Tuning a minibinder against Larkinella rosea thioredoxin

The starting design is a minibinder of 67 residues, with three helices, set against thioredoxin from Larkinella rosea.

Starting design: MKLKLSKRASKHLRNLFEENREVIERYYNLSEEERERRLAGIDDEDERNRVRTLVELYLAVYGAEEQ

Target: MKYSDSRPHPAPIAKAVLLIFMPPERTARSQRASVRSLANSLQQHLGNQARVLKIDEATQPDVFRSFEITQTPSFVLVRQGVELWRQVGMTDEELLTLLSKRLQTS

The predicted pose of the binder on its target:
């Protein structure tokens, strides 16, 4: 039985999930620390609009496979079963501004 | 522009959620506060994070109906 079909739902208001696919700890420690700091800042500013989830390939390889992630860091924004946006690699642009725009237009 | 999850991604996610249906069922119907309280009872940090990710991702994919 599919979870989406017939269950009663006192479920919360759906919010977006920002998946951050983390650099591996052993081989990219400095970049990983930068991305962790960015993730914390993003969660702070996004508030209730999105939940930031940090994904490690070592412990959650199924999630990497589901989103076909082959490089880290990678960023994927999902809401209501729709991928609103993704980015491979770090960017110089203000990620918060891009994410806020994507969340508003959807 | 908005894009639906790819057919491959949707299939992989469906399989992931089905393989973990019992775990997801324990949490998806709870408030966020209740979920975090129960998650805190999981001693292993990696397992706690895995369960949190599964439930939150499930809700982002399917949970859009009500408060």
């Amino acid at each position: 039985m599919k979870y989406s079909d017939s269950r009663p739902h006192p479920a919360p208001i759906a919010k977006a999930v920002l998946l951050i696919f983390m650099p591996p700890e052993r081989t990219a420690r400095s970049q990983r620390a930068s991305v962790r700091s960015l993730a914390n800042s993003l969660q702070q500013h996004l508030g209730n609009q999105a939940r930031v989830l940090k994904i490690d390939e070592a412990t959650q390889p199924d999630v990497f496979r589901s989103f076909e992630i082959t490089q880290t860091p990678s960023f994927v924004l999902v809401r209501q079963g729709v991928e609103l946006w993704r980015q491979v690699g770090m960017t110089d642009e203000e990620l918060l501004t891009l994410l806020s725009k994507r969340l508003q237009t959807s | 522009m908005k894009l639906k999850l790819s057919k491959r991604a949707s299939k992989h996610l469906r399989n992931l959620f089905e393989e973990n249906r019992e775990v997801i069922e324990r949490y998806y119907n709870l408030s966020e506060e209740e979920r975090e309280r129960r998650l805190a009872g999981i001693d292993d940090e990696d397992e706690r994070n895995r369960v949190r990710t599964l439930v939150e991702l499930y809700l982002a994919v399917y949970g859009a109906e009500e408060q």

Binder helix 1 lies along the target's Asp62 to Glu68, helix 2 offers glutamates to its Lys15 and Arg51, and helix 3 covers its hydrophobic Val17, Leu19, Leu53, Ile55 and Phe67. The binder's opening loop runs beside target Gly81 to Leu84. All structures and outcomes here come from comparing computed models, not from measurement. Each mutant is built on the working design, the best so far, and changes always refer to the binder.

Mutant 1. Binder Phe17 and Asn20, in helix 1, have no steady partner on the target, while Arg50 in helix 3 grazes target Gln60. What is the predicted net effect of F17Y+N20R+R50K on binding?

Result: A large net loss is predicted. Lys50 rests against target Thr59 and Gln60, but the binder shifts and its Lys2 leaves target Leu84. Tyr17 and Arg20 find no partner, so the contacts do not explain a loss this large.

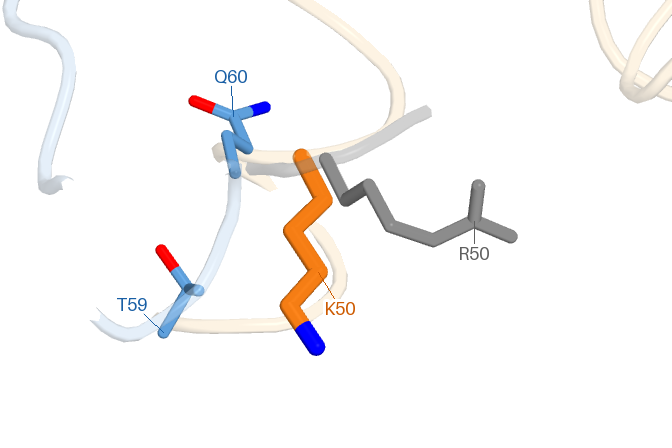
R50K beside target Thr59 and Gln60, with the old side chain gray, the new one orange and target residues blue. Only one of the repeated predictions is pictured each time, with dashes for its possible hydrogen bonds; the text follows the consensus of the predictions, so the two can differ.

Mutant 2. In helix 1, binder Glu19 sits near the like-charged target Asp62 and Arg21 is free of the target; Leu57 in helix 3 lies against target Leu19 and Phe67. How would you characterise the impact of E19D+R21H+L57Y on the bound state?

Result: The modelled bound state is greatly destabilised, and the binder cannot be placed reliably. Tyrosine may be too large and polar for the hydrophobic site that holds leucine, although that change is not tested alone.

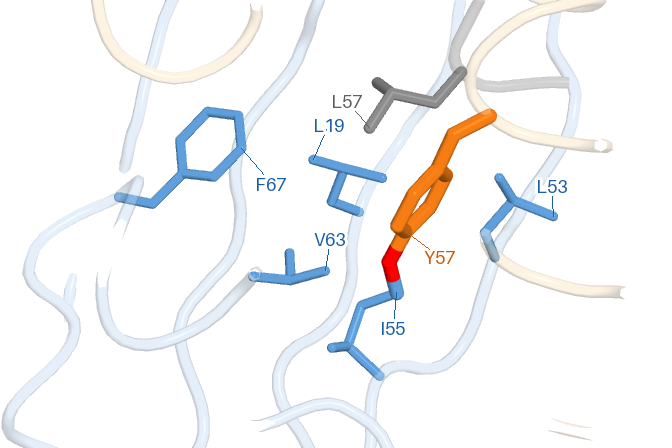
L57Y among target Leu19, Leu53, Ile55, Val63 and Phe67.

Mutant 3. Binder Glu32 in helix 2 forms salt bridges with target Lys15 and Arg51. Arg14 in helix 1 has no lasting contact, and Glu66 in the tail brushes target Ile13. Would R14Q+E32K+E66A be expected to raise or lower binding?

Result: Lower it, according to the prediction. None of the new residues holds the target, the binder moves, and its Arg8 and Glu36 lose their salt bridges too. Reversing a charge opposite a basic patch is the likeliest cause.

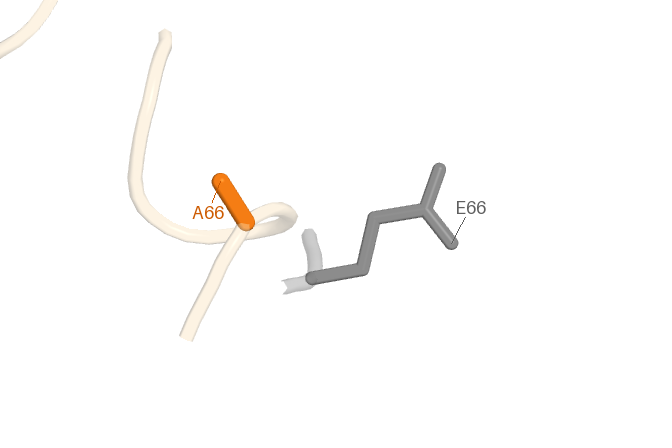
E66A, with the old binder laid onto the new pose and no target residue near enough to draw.

Mutant 4. Binder Glu56 in helix 3 leans on target Leu53 and forms a salt bridge with target Arg51. Neither Arg21 nor Tyr62, late in helix 3, engages the target. Does R21E+E56D+Y62M make this a weaker binder?

Result: Yes, it is predicted to be weaker. Asp56 keeps the same partners, but the pose shifts. Binder Lys4 and Ala9 gain contacts, while Leu3 loses its backbone hydrogen bond to target Glu83 and Leu16 leaves target Asp62. The shorter acid may pull the binder out of position to reach its partner.

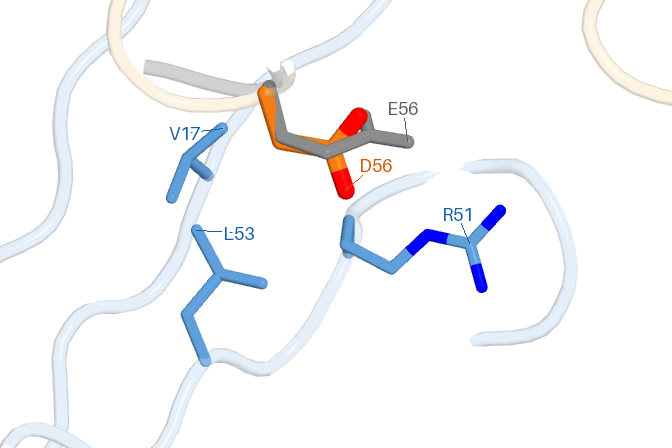
E56D beside target Val17, Arg51 and Leu53.

Mutant 5. In helix 1, binder Leu13 rests on target Ser66 and Phe67, and Glu22 has no partner; Arg52 in helix 3 sits near the like-charged target Arg51. How does L13I+E22Q+R52Y alter the interaction?

Result: The computed interaction is diminished. Tyr52 hydrogen-bonds to target Arg51, but Ile13 keeps only target Phe67, and the displaced binder loses its backbone bond to target Glu83. Isoleucine's branch near the backbone may fit less well here, though the other changes could contribute.

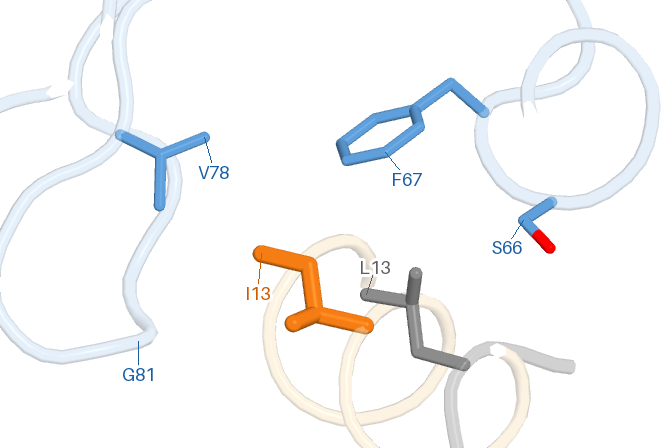
L13I with target Ser66, Phe67, Val78 and Gly81.

Mutant 6. Binder Tyr58 and Tyr62 in helix 3, and Glu65 in the tail, make no steady contact with the target. What net effect on binding is expected from Y58L+Y62N+E65Q?

Result: A large predicted net loss. The new residues also stay clear of the target, yet the binder moves and loses links to target Glu68, Glu83 and Leu84. Direct contacts give no explanation; perhaps the tyrosines support the binder's own fold.

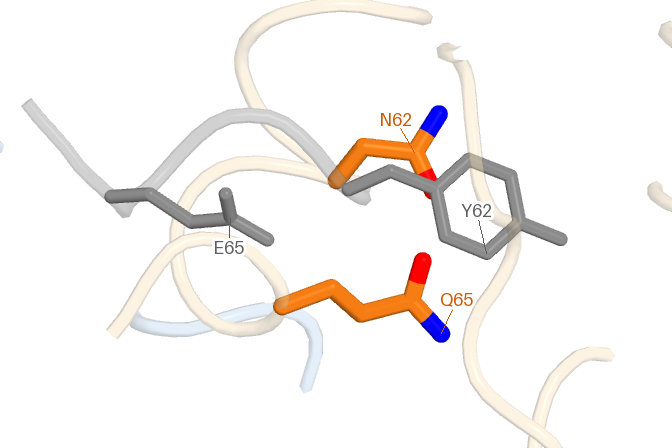
E65Q and Y62N, with the old binder laid onto the new pose and no target residue within drawing range.

Mutant 7. Binder Leu3 bonds through its backbone to target Glu83, Tyr28 in the loop after helix 1 skims target Pro12, and Arg52 is close to target Arg51. What is the impact of L3Y+Y28E+R52K on the bound state?

Result: It is destabilised in the model. Tyr3 keeps the backbone bond, Glu28 and Lys52 have no steady partners, and binder Thr53 comes away from target Ile55. That lost packing may matter, but cannot be traced to one change.

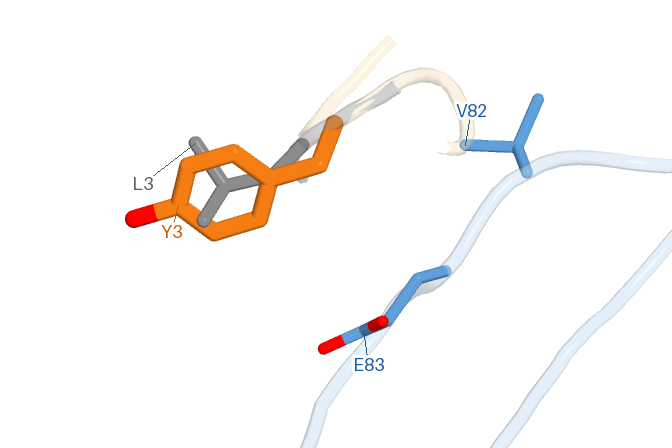
L3Y beside target Val82 and Glu83.

Mutant 8. Binder Leu3 holds target Glu83 by backbone alone, Asn29 in the loop after helix 1 just reaches target His9, and Glu65 is unengaged. Would L3R+N29G+E65R be expected to raise or lower binding?

Result: It is expected to raise it, and this mutant becomes the working design. Arg3 keeps the backbone bond and adds packing and a salt bridge with target Glu83, despite nearby target Arg86. Binder Arg65 settles on target Gln80 and Ala64 on target Ala11, while Gly29 makes no contact. The added contacts at both ends plausibly share the credit.

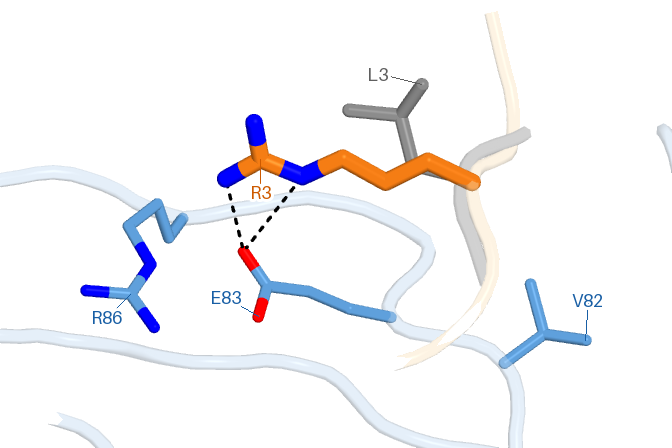
L3R with target Val82, Glu83 and Arg86.

Mutant 9. Binder Arg14 remains free, Arg21 now grazes target Asp5, and Glu36 in helix 2 pairs with target Arg51. Does R14F+R21Q+E36D make this a weaker binder?

Result: No, predicted binding is about the same, and the working design stays. Phe14 and Gln21 have no partners, and binder Lys2 slips off target Val82. Asp36 preserves the salt bridge, suggesting that charge matters more than length at this position.

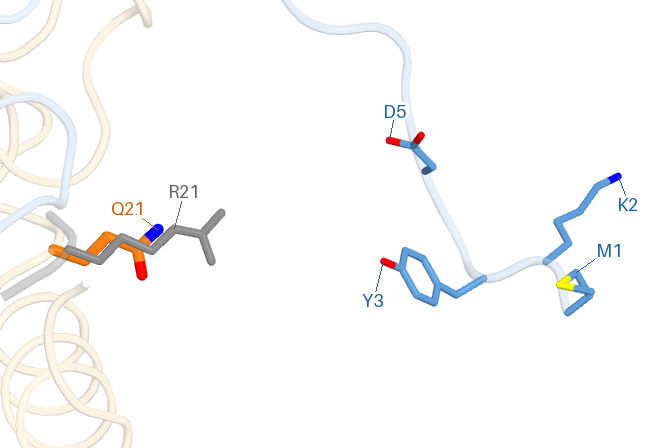
R21Q near target Met1, Lys2, Tyr3 and Asp5.

Mutant 10. Binder Glu36 pairs with target Arg51, Tyr62 has no partner, and Glu66 now rests on target Ile13. How does E36R+Y62N+E66R alter the interaction?

Result: The predicted interaction is diminished. Arg36 faces target Arg51 with a like charge, Asn62 and Arg66 hold nothing, and binder Ala64 loses backbone bonds to target Pro12 and Ala14. Repulsion and a loosened tail probably both count.

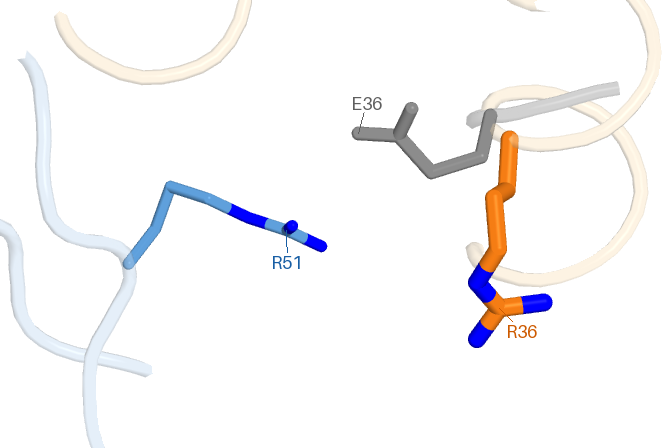
E36R beside target Arg51.

Mutant 11. In helix 3, binder Thr53 touches target Ile55 and hydrogen-bonds to target Gln60, while Ala60 sits on target Val17 with backbone bonds to target Gln80 and Gly81. Binder Arg21 brushes target Asp5. What is the predicted net effect of R21H+T53F+A60S on binding?

Result: A large net loss is predicted, with no dependable bound arrangement. Phenylalanine may overfill threonine's space, and serine brings a hydroxyl to a hydrophobic contact; either could be responsible.

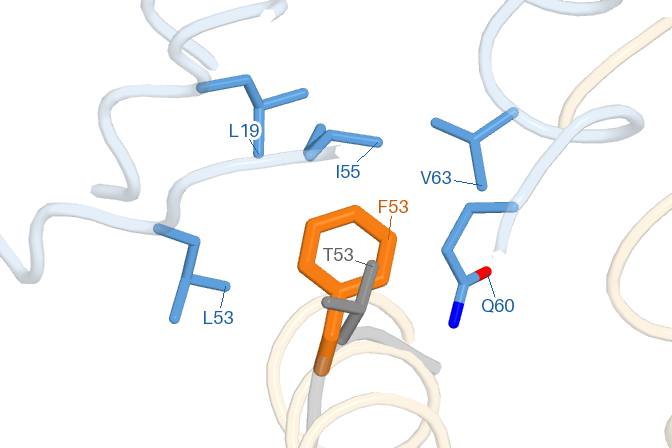
T53F among target Leu19, Leu53, Ile55, Gln60 and Val63.

Mutant 12. Binder Lys2 lies on target Val82 and Leu84, and His12 in helix 1 on target Arg65 and Ser66. The binder's own Arg65 touches target Gln80. How would you characterise the impact of K2P+H12R+R65P on the bound state?

Result: The modelled bound state is stabilised, and all three changes enter the working design. Arg12 stays on target Ser66, hydrogen-bonds to the backbone of target Arg65 and forms a salt bridge with target Glu68. Pro2 retains target Leu84, and Pro65 only skims target Gln80. Arginine's reach and charge offer the clearest explanation, though the prolines may also help by stiffening the ends.

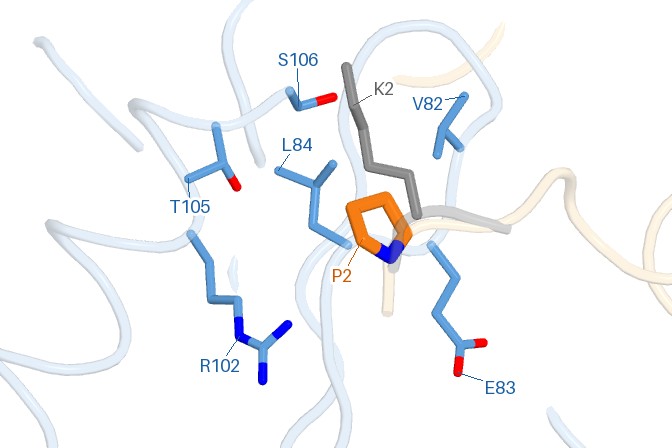
K2P with target Val82, Glu83, Leu84, Arg102, Thr105 and Ser106.

Mutant 13. Binder Glu19 still faces target Asp62, Arg50 lightly meets target Thr59 and Gln60, and Glu66 rests on target Ile13. Would E19K+R50I+E66M be expected to raise or lower binding?

Result: Raise it, by the prediction, and this mutant becomes the working design. Lys19 forms a salt bridge with target Asp62, Ile50 fits against target Thr59 and Gln60, and Met66 is free. Turning repulsion into attraction, together with closer packing, seems to outweigh losses that include binder Glu56's salt bridge to target Arg51.

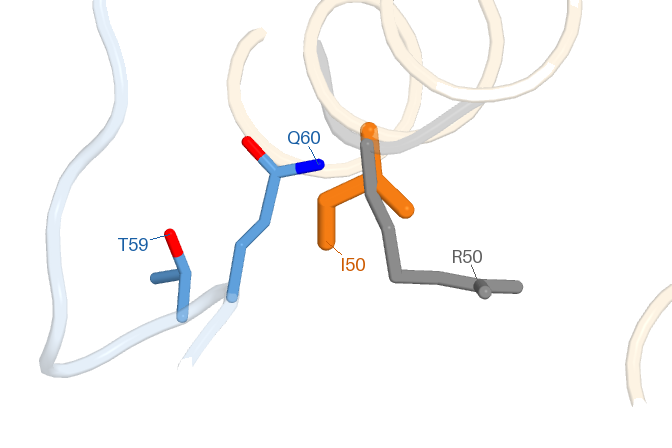
R50I beside target Thr59 and Gln60.

Mutant 14. Binder Leu5 in the opening loop touches and backbone-bonds to target Gly81. Arg8 in helix 1 pairs with target Glu68, and binder Glu32 with target Lys15 and Arg51. Does L5T+R8N+E32W make this a weaker binder?

Result: Yes, weaker in the model. Thr5 and Asn8 lose hold of the target, and Trp32 lies against target Arg51 without offering a countercharge. Binder Pro2 also leaves target Leu84. The new packing probably cannot repay the missing salt bridges and loop contacts.

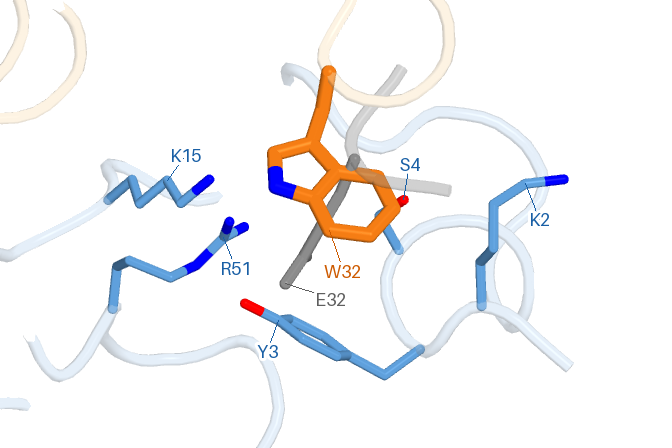
E32W with target Lys2, Tyr3, Ser4, Lys15 and Arg51.

Mutant 15. Binder Lys4 skims target Gly81 and Val82, and Arg52 leans on target Leu53 near target Arg51. Binder Ala60 sits on target Val17, its backbone bonded to target Gln80 and Gly81. How does K4E+R52M+A60I alter the interaction?

Result: The computed interaction is greatly diminished. Glu4 remains peripheral, Met52 lies on target Arg51 and Leu53, and Ile60 reaches target Val17 and Val78. However, backbone bonds from binder position 60 to target Gln80 and from binder Val61 to target Gly81 disappear. The bulkier isoleucine may prop helix 3 away from that loop.

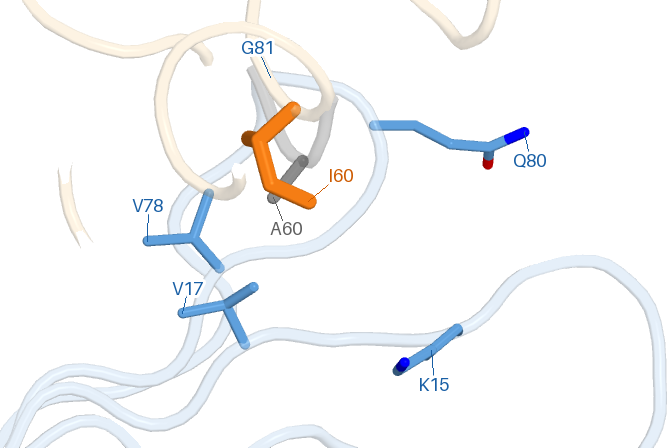
A60I among target Lys15, Val17, Val78, Gln80 and Gly81.

Mutant 16. Binder Arg12 engages target Arg65, Ser66 and Glu68; binder Glu32 pairs with target Lys15 and Arg51; and binder Leu57 covers target Leu19 and Phe67. What net effect on binding is expected from R12Q+E32Q+L57Q?

Result: A large predicted net loss, with no trustworthy placement of the binder. Neutral, polar glutamine cannot form salt bridges and is a poor substitute for leucine in hydrophobic packing, so all three changes may contribute.

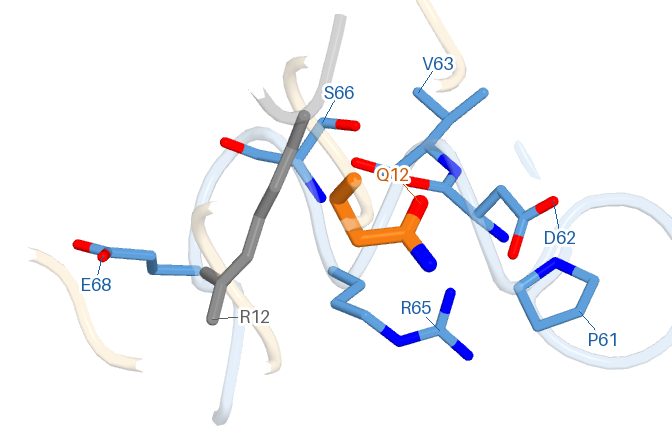
R12Q, with the mutant laid onto the earlier design's pose, near target Asp62, Arg65, Ser66 and Glu68.

The best design overall is mutant 13, which differs from the start by K2P+L3R+H12R+E19K+N29G+R50I+E65P+E66M. Its interface is modelled with confidence, and it is predicted to bind far better than the starting design.

Final design: MPRKLSKRASKRLRNLFEKNREVIERYYGLSEEERERRLAGIDDEDERNIVRTLVELYLAVYGAPMQ

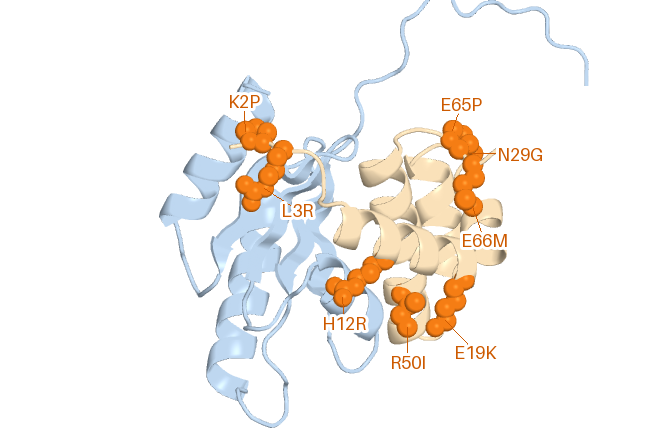
The whole final complex, with the target pale blue, the binder pale orange and side chains that differ from the start as orange spheres.

Because changes come in groups, the preferences of single positions are inferences. At the centre, the predictions favor a closely fitted helix 3: leucine at binder position 57 over target Leu19 and Phe67, a compact threonine at 53, and a small alanine at 60 that lets the backbone meet target Gln80 and Gly81. Isoleucine at binder position 50 and leucine at 13 extend the packing.

Around this centre they favor complementary charges: arginines at binder positions 8 and 12 for target Glu68, lysine at 19 for target Asp62, and acids at 32 and 36 for the target's Lys15 and Arg51 patch. The opening loop, with arginine at 3, is best kept backbone-bonded to target Gly81 and Glu83. The predictions disfavor extra bulk at binder positions 53, 57 and 60, polar groups at 57, and positive charge at 32 or 36. They also counsel against replacing binder Tyr58 and Tyr62, which may matter without touching the target.